# Nanobody substitutions at an interface with the Death-on-curing protein

The target is the Death-on-curing protein, and the binder is a 122-residue nanobody. None of these designs was made or tested; all structures and binding effects are predictions.

Target sequence: MTDDVAYPSVELILDLHEQIVDEGDATEPGVRSEDAIESAVQYVSEGYFGEVPQTLHEKAVHLMRLLVADHPFVDGNKRTALRTVVVFYMLNGRTFDYGDEIRALLHRFATDEAAVDTETAVIYFRACARRN

Starting design: EVQLVESGGGLVQPGGSLTLSCAASGFTVRFNPMAWYRQAPGKKRELVAGIAVFDITKYMDSVKGRFTISRDNAKNSVYLQMNSLRAEDTAVYYCARLKVVSGGGLDYTPSWGQGTLVTVSS

Backbone model:
């Protein structure tokens, strides 16, 4: 199922953030840590010590979670994480048709990441990720 | 510049305990997989324990249940708690930052510290 998953590169994620800075009123530019971005992509793609998210939707949730919670950018972390997940699904043949619930989830990852029920988030992502 | 400084080694009797410390600079421990390796005289350097994101850990079989790897992200430091020490644990212990090589999966390319000697002897 996940053997041939396509992943956004670190460079692509940086480019998405630049777009968000350019689009946003008063969005501060800047990268706090490229290592945080690399770590997020590495975890969902290959994992560490034999532990890796198994399904496409688990990968997407953890990609969002880490890009929000680890604060790789000065500003725009939530918007960048969301756009990255949209691109992740698109690279894998899906359209991510999320609803208003995504704002609350992004806020929870930003403020109380450890309290988020990952399994529930995976169910939500699966329901929103339509095959093209 | 990446630097890794190990400390806490020494002479201890069989069954004893030691805590090794590794102070890192030039990179952020939180975002990098870290490990302890050891090298006994005349032997190859071997992985003892590793720690990564979400505190995912790995231990070599002979140290499971006796050794615990941990980290303190605020101090940018990694630790190895060694209990129930045995003579075969005698080695120079090295702290390492691991880097996954492109296309290699679990093929890590470490950056090394200078090491700290642990001697377990009656």
């Amino acid at each position: 199922m996940t053997d041939d998953v396509a992943y956004p590169s670190v460079e692509l994620i940086l480019d998405l953030h630049e777009q968000i800075v350019d689009e946003g009123d008063a969005t501060e530019p800047g990268v706090r840590s490229e290592d945080a971005i690399e770590s997020a992509v590495q975890y969902v793609s290959e994992g560490y010590f034999g532990e890796v998210p198994q399904t496409l939707h688990e990968k997407a949730v953890h990609l969002m979670r880490l890009l929000v919670a680890d604060h790789p950018f000065v500003d725009g972390n939530k918007r960048t994480a969301l756009r990255t997940v949209v691109v992740f699904y698109m690279l894998n043949g899906r359209t991510f048709d999320y609803g208003d619930e995504i704002r609350a989830l992004l806020h929870r990852f930003a403020t109380d990441e450890a309290a988020v029920d990952t399994e529930t988030a995976v169910i939500y992502f699966r329901a929103c990720a339509r095959r093209n | 510049e990446v630097q890794l400084v190990e400390s806490g080694g020494g002479l201890v009797q069989p069954g004893g305990s030691l805590t090794l410390s590794c102070a890192a600079s030039g990179f952020t421990v939180r975002f990098n997989p870290m490990a302890w390796y050891r090298q006994a005289p005349g032997k190859k350097r071997e992985l003892v324990a590793g720690i990564a994101v979400f505190d995912i850990t790995k231990y070599m079989d002979s140290v499971k249940g006796r050794f615990t790897i941990s980290r303190d992200n605020a101090k940018n430091s990694v630790y190895l708690q060694m209990n129930s020490l045995r003579a075969e644990d005698t080695a120079v212990y090295y702290c390492a930052r691991l880097k996954v090589v492109s296309g290699g999966g679990l093929d890590y390319t470490p950056s090394w510290g200078q090491g700290t000697l642990v001697t377990v002897s009656s």

Numbering is sequential along each chain and follows no antibody scheme.

In the starting design, binder Pro33, Ala52, Val53, Ile56, Lys58 and Leu98 gather around an aromatic patch on the target, formed by helical Tyr43 and loop residues Tyr48 and Phe49. Binder Phe54 lies against target Tyr43, Arg65 and Leu66. In CDR1, Arg30 forms a salt bridge with target Asp70, Phe31 covers the neighboring surface, and Asn32 hydrogen-bonds to target Asp35. In CDR3, Lys99 pairs with target Glu38 and Val100 rests on target Gln42.

## 1. V100P

Predicted affinity after V100P stands above that of the starting design. Both valine and proline at this CDR3 position lie against target Gln42, so the contacts alone do not explain the gain. Proline restricts the backbone and may hold the loop in a shape suited to binding. V100P enters the working design.

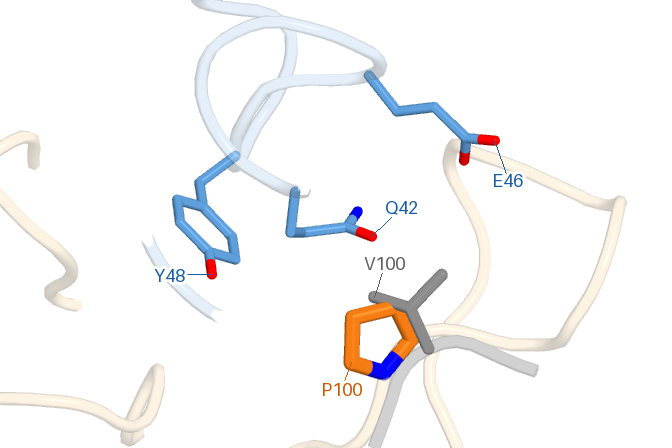
V100P near target Gln42, Glu46 and Tyr48, with the old side chain gray, the new one orange and target residues blue. Here and below, any dashes link polar atoms that lie close in one sampled model; a bond that most other predictions lack is treated as absent in the text.

## 2. I56V

Against the target, the I56V form is predicted to perform worse than the working design. In CDR2, Ile56 touches target Tyr43, Phe49 and Glu51. Valine, one carbon smaller, no longer reaches Tyr43 and probably buries less of the aromatic patch. Ile56 stays.

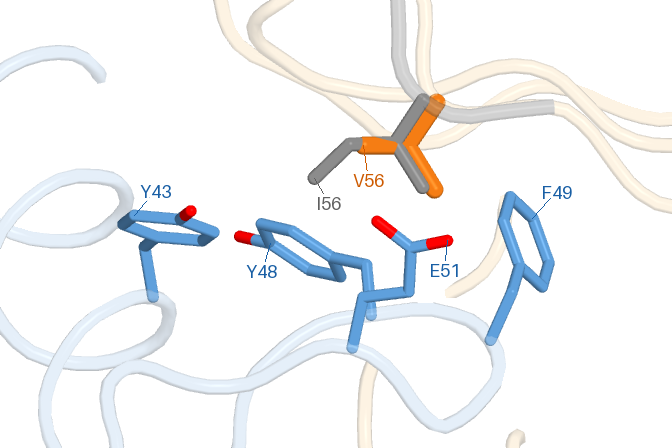
I56V beside target Tyr43, Phe49 and Glu51.

## 3. L106N

Relative to the working design, L106N seems to favor complex formation in the model. Leu106 in CDR3 only grazes target Gly50, whereas asparagine hydrogen-bonds to its backbone. An amide plausibly suits this exposed stretch of main chain better than a branched hydrocarbon does. L106N is carried forward.

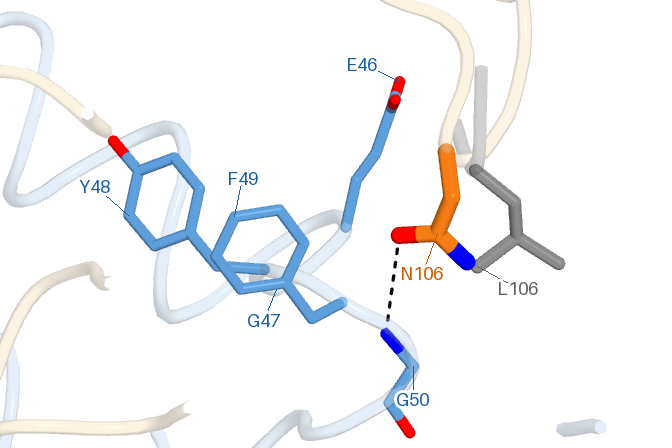
L106N alongside target residues Glu46 through Gly50.

## 4. Y108I

Computed affinity after Y108I falls far below that of the working design. Tyr108 in CDR3 lies against target Phe49 and hydrogen-bonds to its backbone. Isoleucine makes no lasting contact, and the bond from binder Asn106 to target Gly50 also disappears.

Binder Asn32 and Lys99 recover their starting links to target Asp35 and Glu38, which had lapsed, but these do not compensate. Tyrosine's combination of ring and hydroxyl appears to secure CDR3 on the target loop, and Tyr108 is kept.

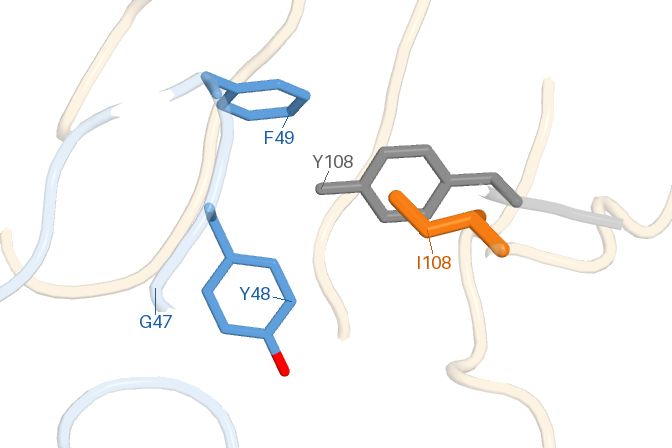
Y108I next to target Gly47, Tyr48 and Phe49.

## 5. I56L

The I56L form is expected to perform worse against the target than the working design. Leucine keeps the contact with target Glu51 but loses Phe49, while the backbone of binder Gly103 gains a hydrogen bond to target Glu46. The two side chains are the same size, so isoleucine's branching probably accounts for its better fit. Ile56 remains.

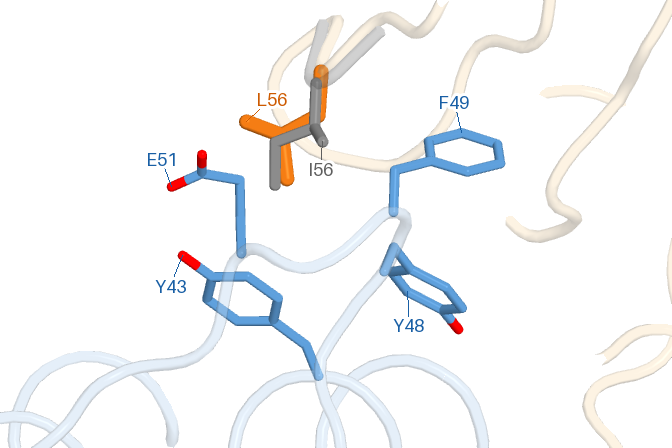
I56L with target Tyr43, Phe49 and Glu51.

## 6. N106G

Relative to the working design, N106G seems to leave predicted complex formation essentially unaffected. Glycine gives up the hydrogen bond to target Gly50 and forms no stable contact in its place. That bond therefore looks dispensable, and the gain in step 3 may owe more to removing leucine. The working design keeps Asn106.

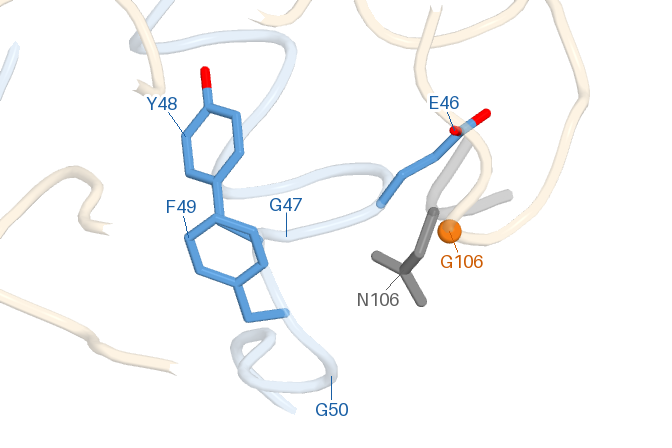
N106G alongside target residues Glu46 through Gly50.

## 7. F54Q

Modelled affinity after F54Q stands about level with that of the working design. Phe54 in CDR2 rests on target Tyr43, Arg65 and Leu66; glutamine keeps Tyr43, loses Leu66 and hydrogen-bonds to Arg65. Elsewhere, binder Asn32 bonds to target Asp35, binder Ile56 reaches target Tyr48, and binder Val53 leaves target Tyr43. The new interactions may offset the lost packing. With no clear gain, Phe54 stays.

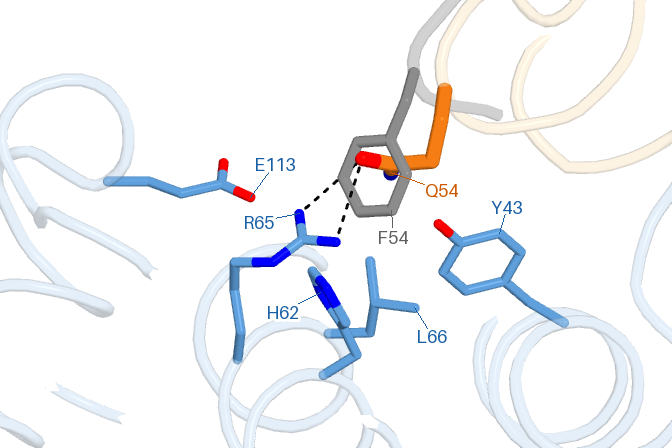
F54Q among target Tyr43, Arg65 and Leu66.

## 8. G50Y

Against the target, the G50Y form is predicted to perform far worse than the working design. The binder's own Gly50, in CDR2, lightly touches target Phe49. With tyrosine there, the complex cannot be modelled reliably, so no new contacts can be read. One possibility is that the ring takes up room that Phe49 needs. The substitution is dropped.

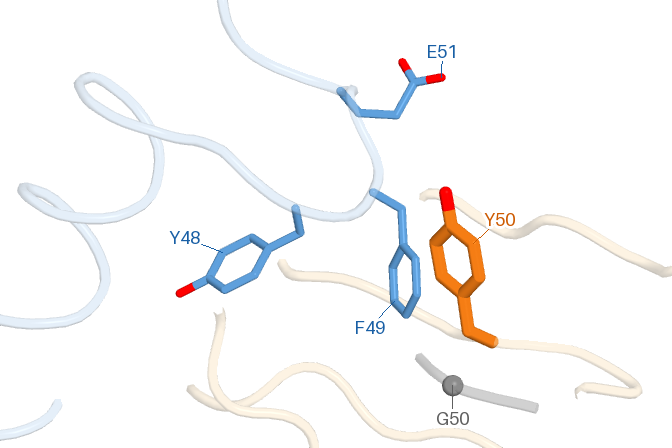
Binder substitution G50Y near target Tyr48, Phe49 and Glu51.

## 9. I51L

Compared with the working design, I51L seems to disfavor complex formation in the model. Either residue at this CDR2 position makes only glancing contact with target Phe49, and the backbone of binder Gly103 gains a bond to target Glu46. These contacts do not explain the decline. Ile51 is retained.

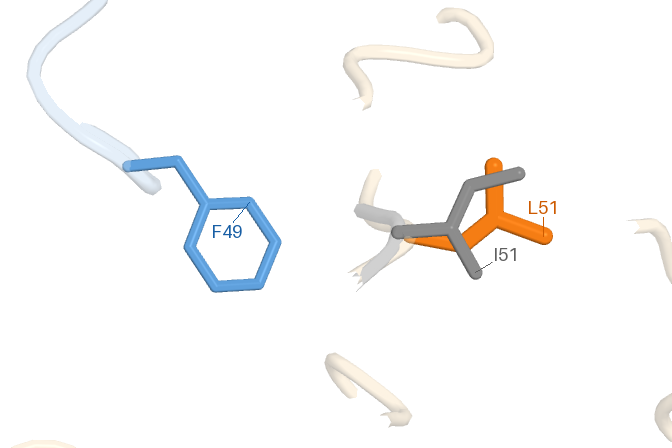
I51L and target Phe49.

## 10. V53S

Predicted affinity after V53S stands below that of the working design. Val53 in CDR2 nestles against target Tyr43 and Tyr48, while serine instead hydrogen-bonds to target Ser39. Binder Phe31 also reaches Ser39, and the backbone of binder Gly103 bonds to target Glu46. Nonpolar contact with the two rings appears to be worth more than these additions, and Val53 stays.

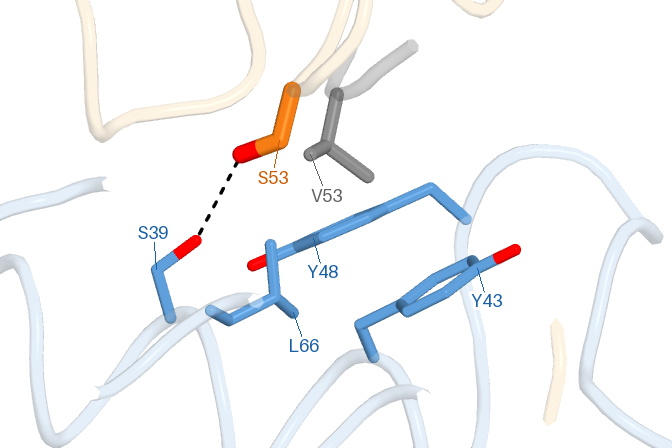
V53S among target Ser39, Tyr43 and Tyr48.

## 11. F31N

The F31N form is computed to perform on a par with the working design. Phe31 in CDR1 covers target Ser33, Asp35, Ala36 and Asp70. Asparagine loses Asp70, stays against Asp35 and Ala36, and hydrogen-bonds to Ser33. Binder Asn32 and Gly103 add bonds to target Asp35 and Glu46, respectively. This largely polar surface seems to accept either a ring or an amide. Phe31 remains.

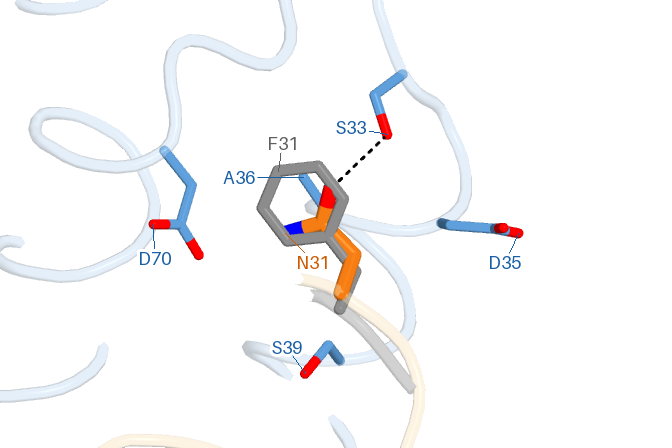
F31N beside target Ser33, Asp35, Ala36 and Asp70.

## 12. F54W

Relative to the working design, F54W is predicted to disfavor complex formation. Tryptophan keeps phenylalanine's contacts with target Tyr43, Arg65 and Leu66 and extends to target His62 and Glu113. The wider footprint does not help, perhaps because the larger ring crowds the site or shields polar groups from water without bonding to them. Phe54 is kept.

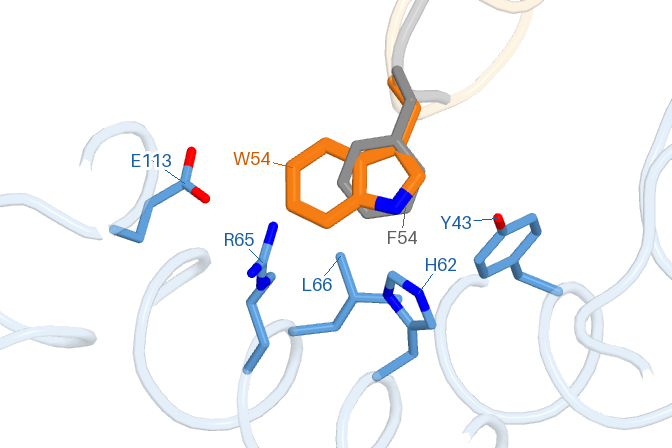
F54W among target Tyr43, His62, Arg65, Leu66 and Glu113.

## 13. N32F

Computed affinity after N32F rises above that of the working design. By this stage Asn32 in CDR1 only brushes target Asp35, its original hydrogen-bond partner. Phenylalanine settles against that residue, and neighboring binder Pro33 gains contact with target Phe49. A phenyl ring has no special attraction to a carboxylate, so the benefit may come from shape and from closer seating of CDR1. N32F joins V100P/L106N in the working design.

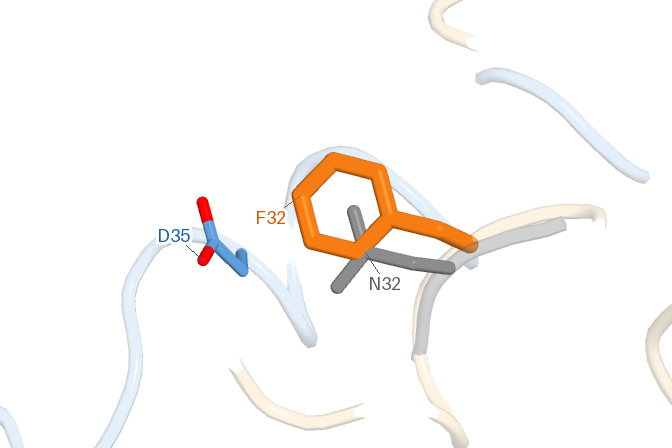
N32F next to target Asp35.

## 14. P100Y

Against the target, the P100Y form is expected to perform worse than the working design. Tyrosine keeps proline's contact with target Gln42, adds target Tyr48 and hydrogen-bonds to the backbone of target Phe49. However, binder Tyr108 and Asn106 lose their bonds to the target backbone at Phe49 and Gly50. The new tyrosine may compete with Tyr108 and unsettle CDR3. Pro100 stays.

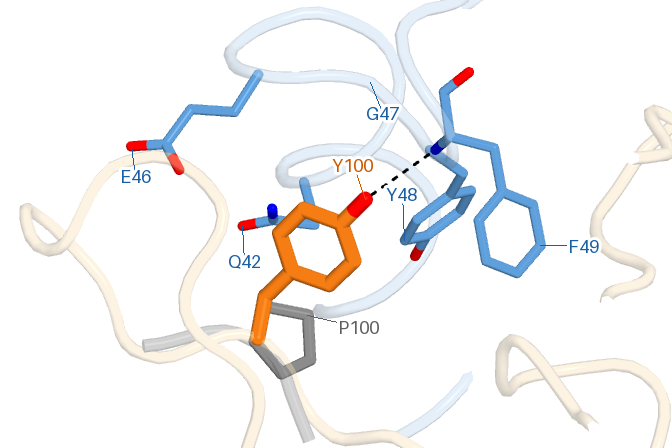
P100Y near target Gln42, Tyr48 and Phe49.

## 15. G50R

Relative to the working design, G50R seems to strongly disfavor complex formation in the model. Arginine presses against target Phe49, which binder Gly50 only skims. Taken with G50Y, this suggests that bulk is the problem, whether aromatic or charged. The binder keeps Gly50.

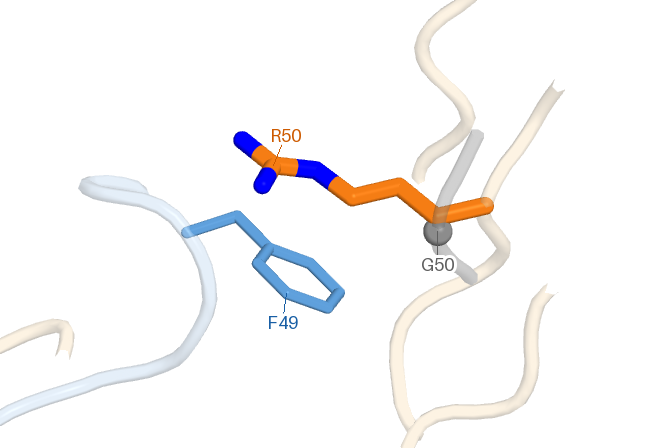
Binder substitution G50R beside target Phe49.

## 16. V53R

Predicted affinity after V53R stands below that of the working design. Arginine trades valine's contacts with target Tyr43 and Tyr48 for a salt bridge to target Asp70, already the partner of binder Arg30. As with serine, a polar interaction apparently cannot repay the lost packing on the rings. Val53 is retained.

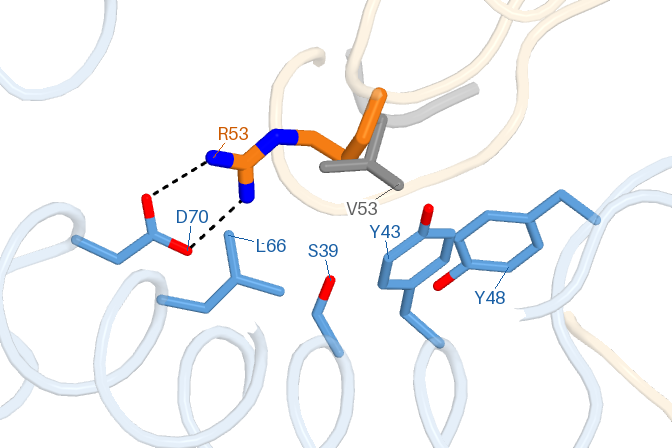
V53R with target Tyr43, Tyr48 and Asp70.

## The resulting design

The best design overall is N32F/V100P/L106N. It is predicted to bind far better than the starting design, and its interface is modelled with confidence.

Final sequence: EVQLVESGGGLVQPGGSLTLSCAASGFTVRFFPMAWYRQAPGKKRELVAGIAVFDITKYMDSVKGRFTISRDNAKNSVYLQMNSLRAEDTAVYYCARLKPVSGGGNDYTPSWGQGTLVTVSS

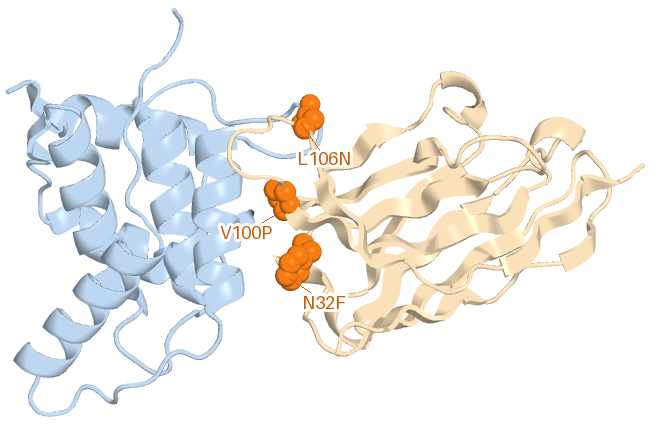
The whole complex, with the target pale blue, the binder pale orange and the N32F/V100P/L106N side chains as orange spheres.

## What this target wants from a binder

The predictions favor a close, mostly nonpolar fit around target Tyr43, Tyr48 and Phe49. On the binder, that means compact, hydrophobic valine at 53, isoleucine's length and branching at 56, the space left by glycine at 50, and a tyrosine at 108 that both meets Phe49 and bonds to its backbone. They also favor phenylalanine at 32, isoleucine at 51 and proline at 100. Binder Arg30, Pro33, Ala52, Lys58 and Leu98 contribute contacts too, but were not varied.

Other binder positions look more tolerant: 31 takes phenylalanine or asparagine, 54 takes phenylalanine or glutamine, and 106 takes asparagine or glycine.

The predictions weigh most heavily against bulk at binder position 50 and replacing Tyr108 with isoleucine. They also disfavor polar residues at 53, tryptophan at 54 and tyrosine at 100. An added contact is unlikely to help if it disturbs the binder's hold on the target's aromatic patch.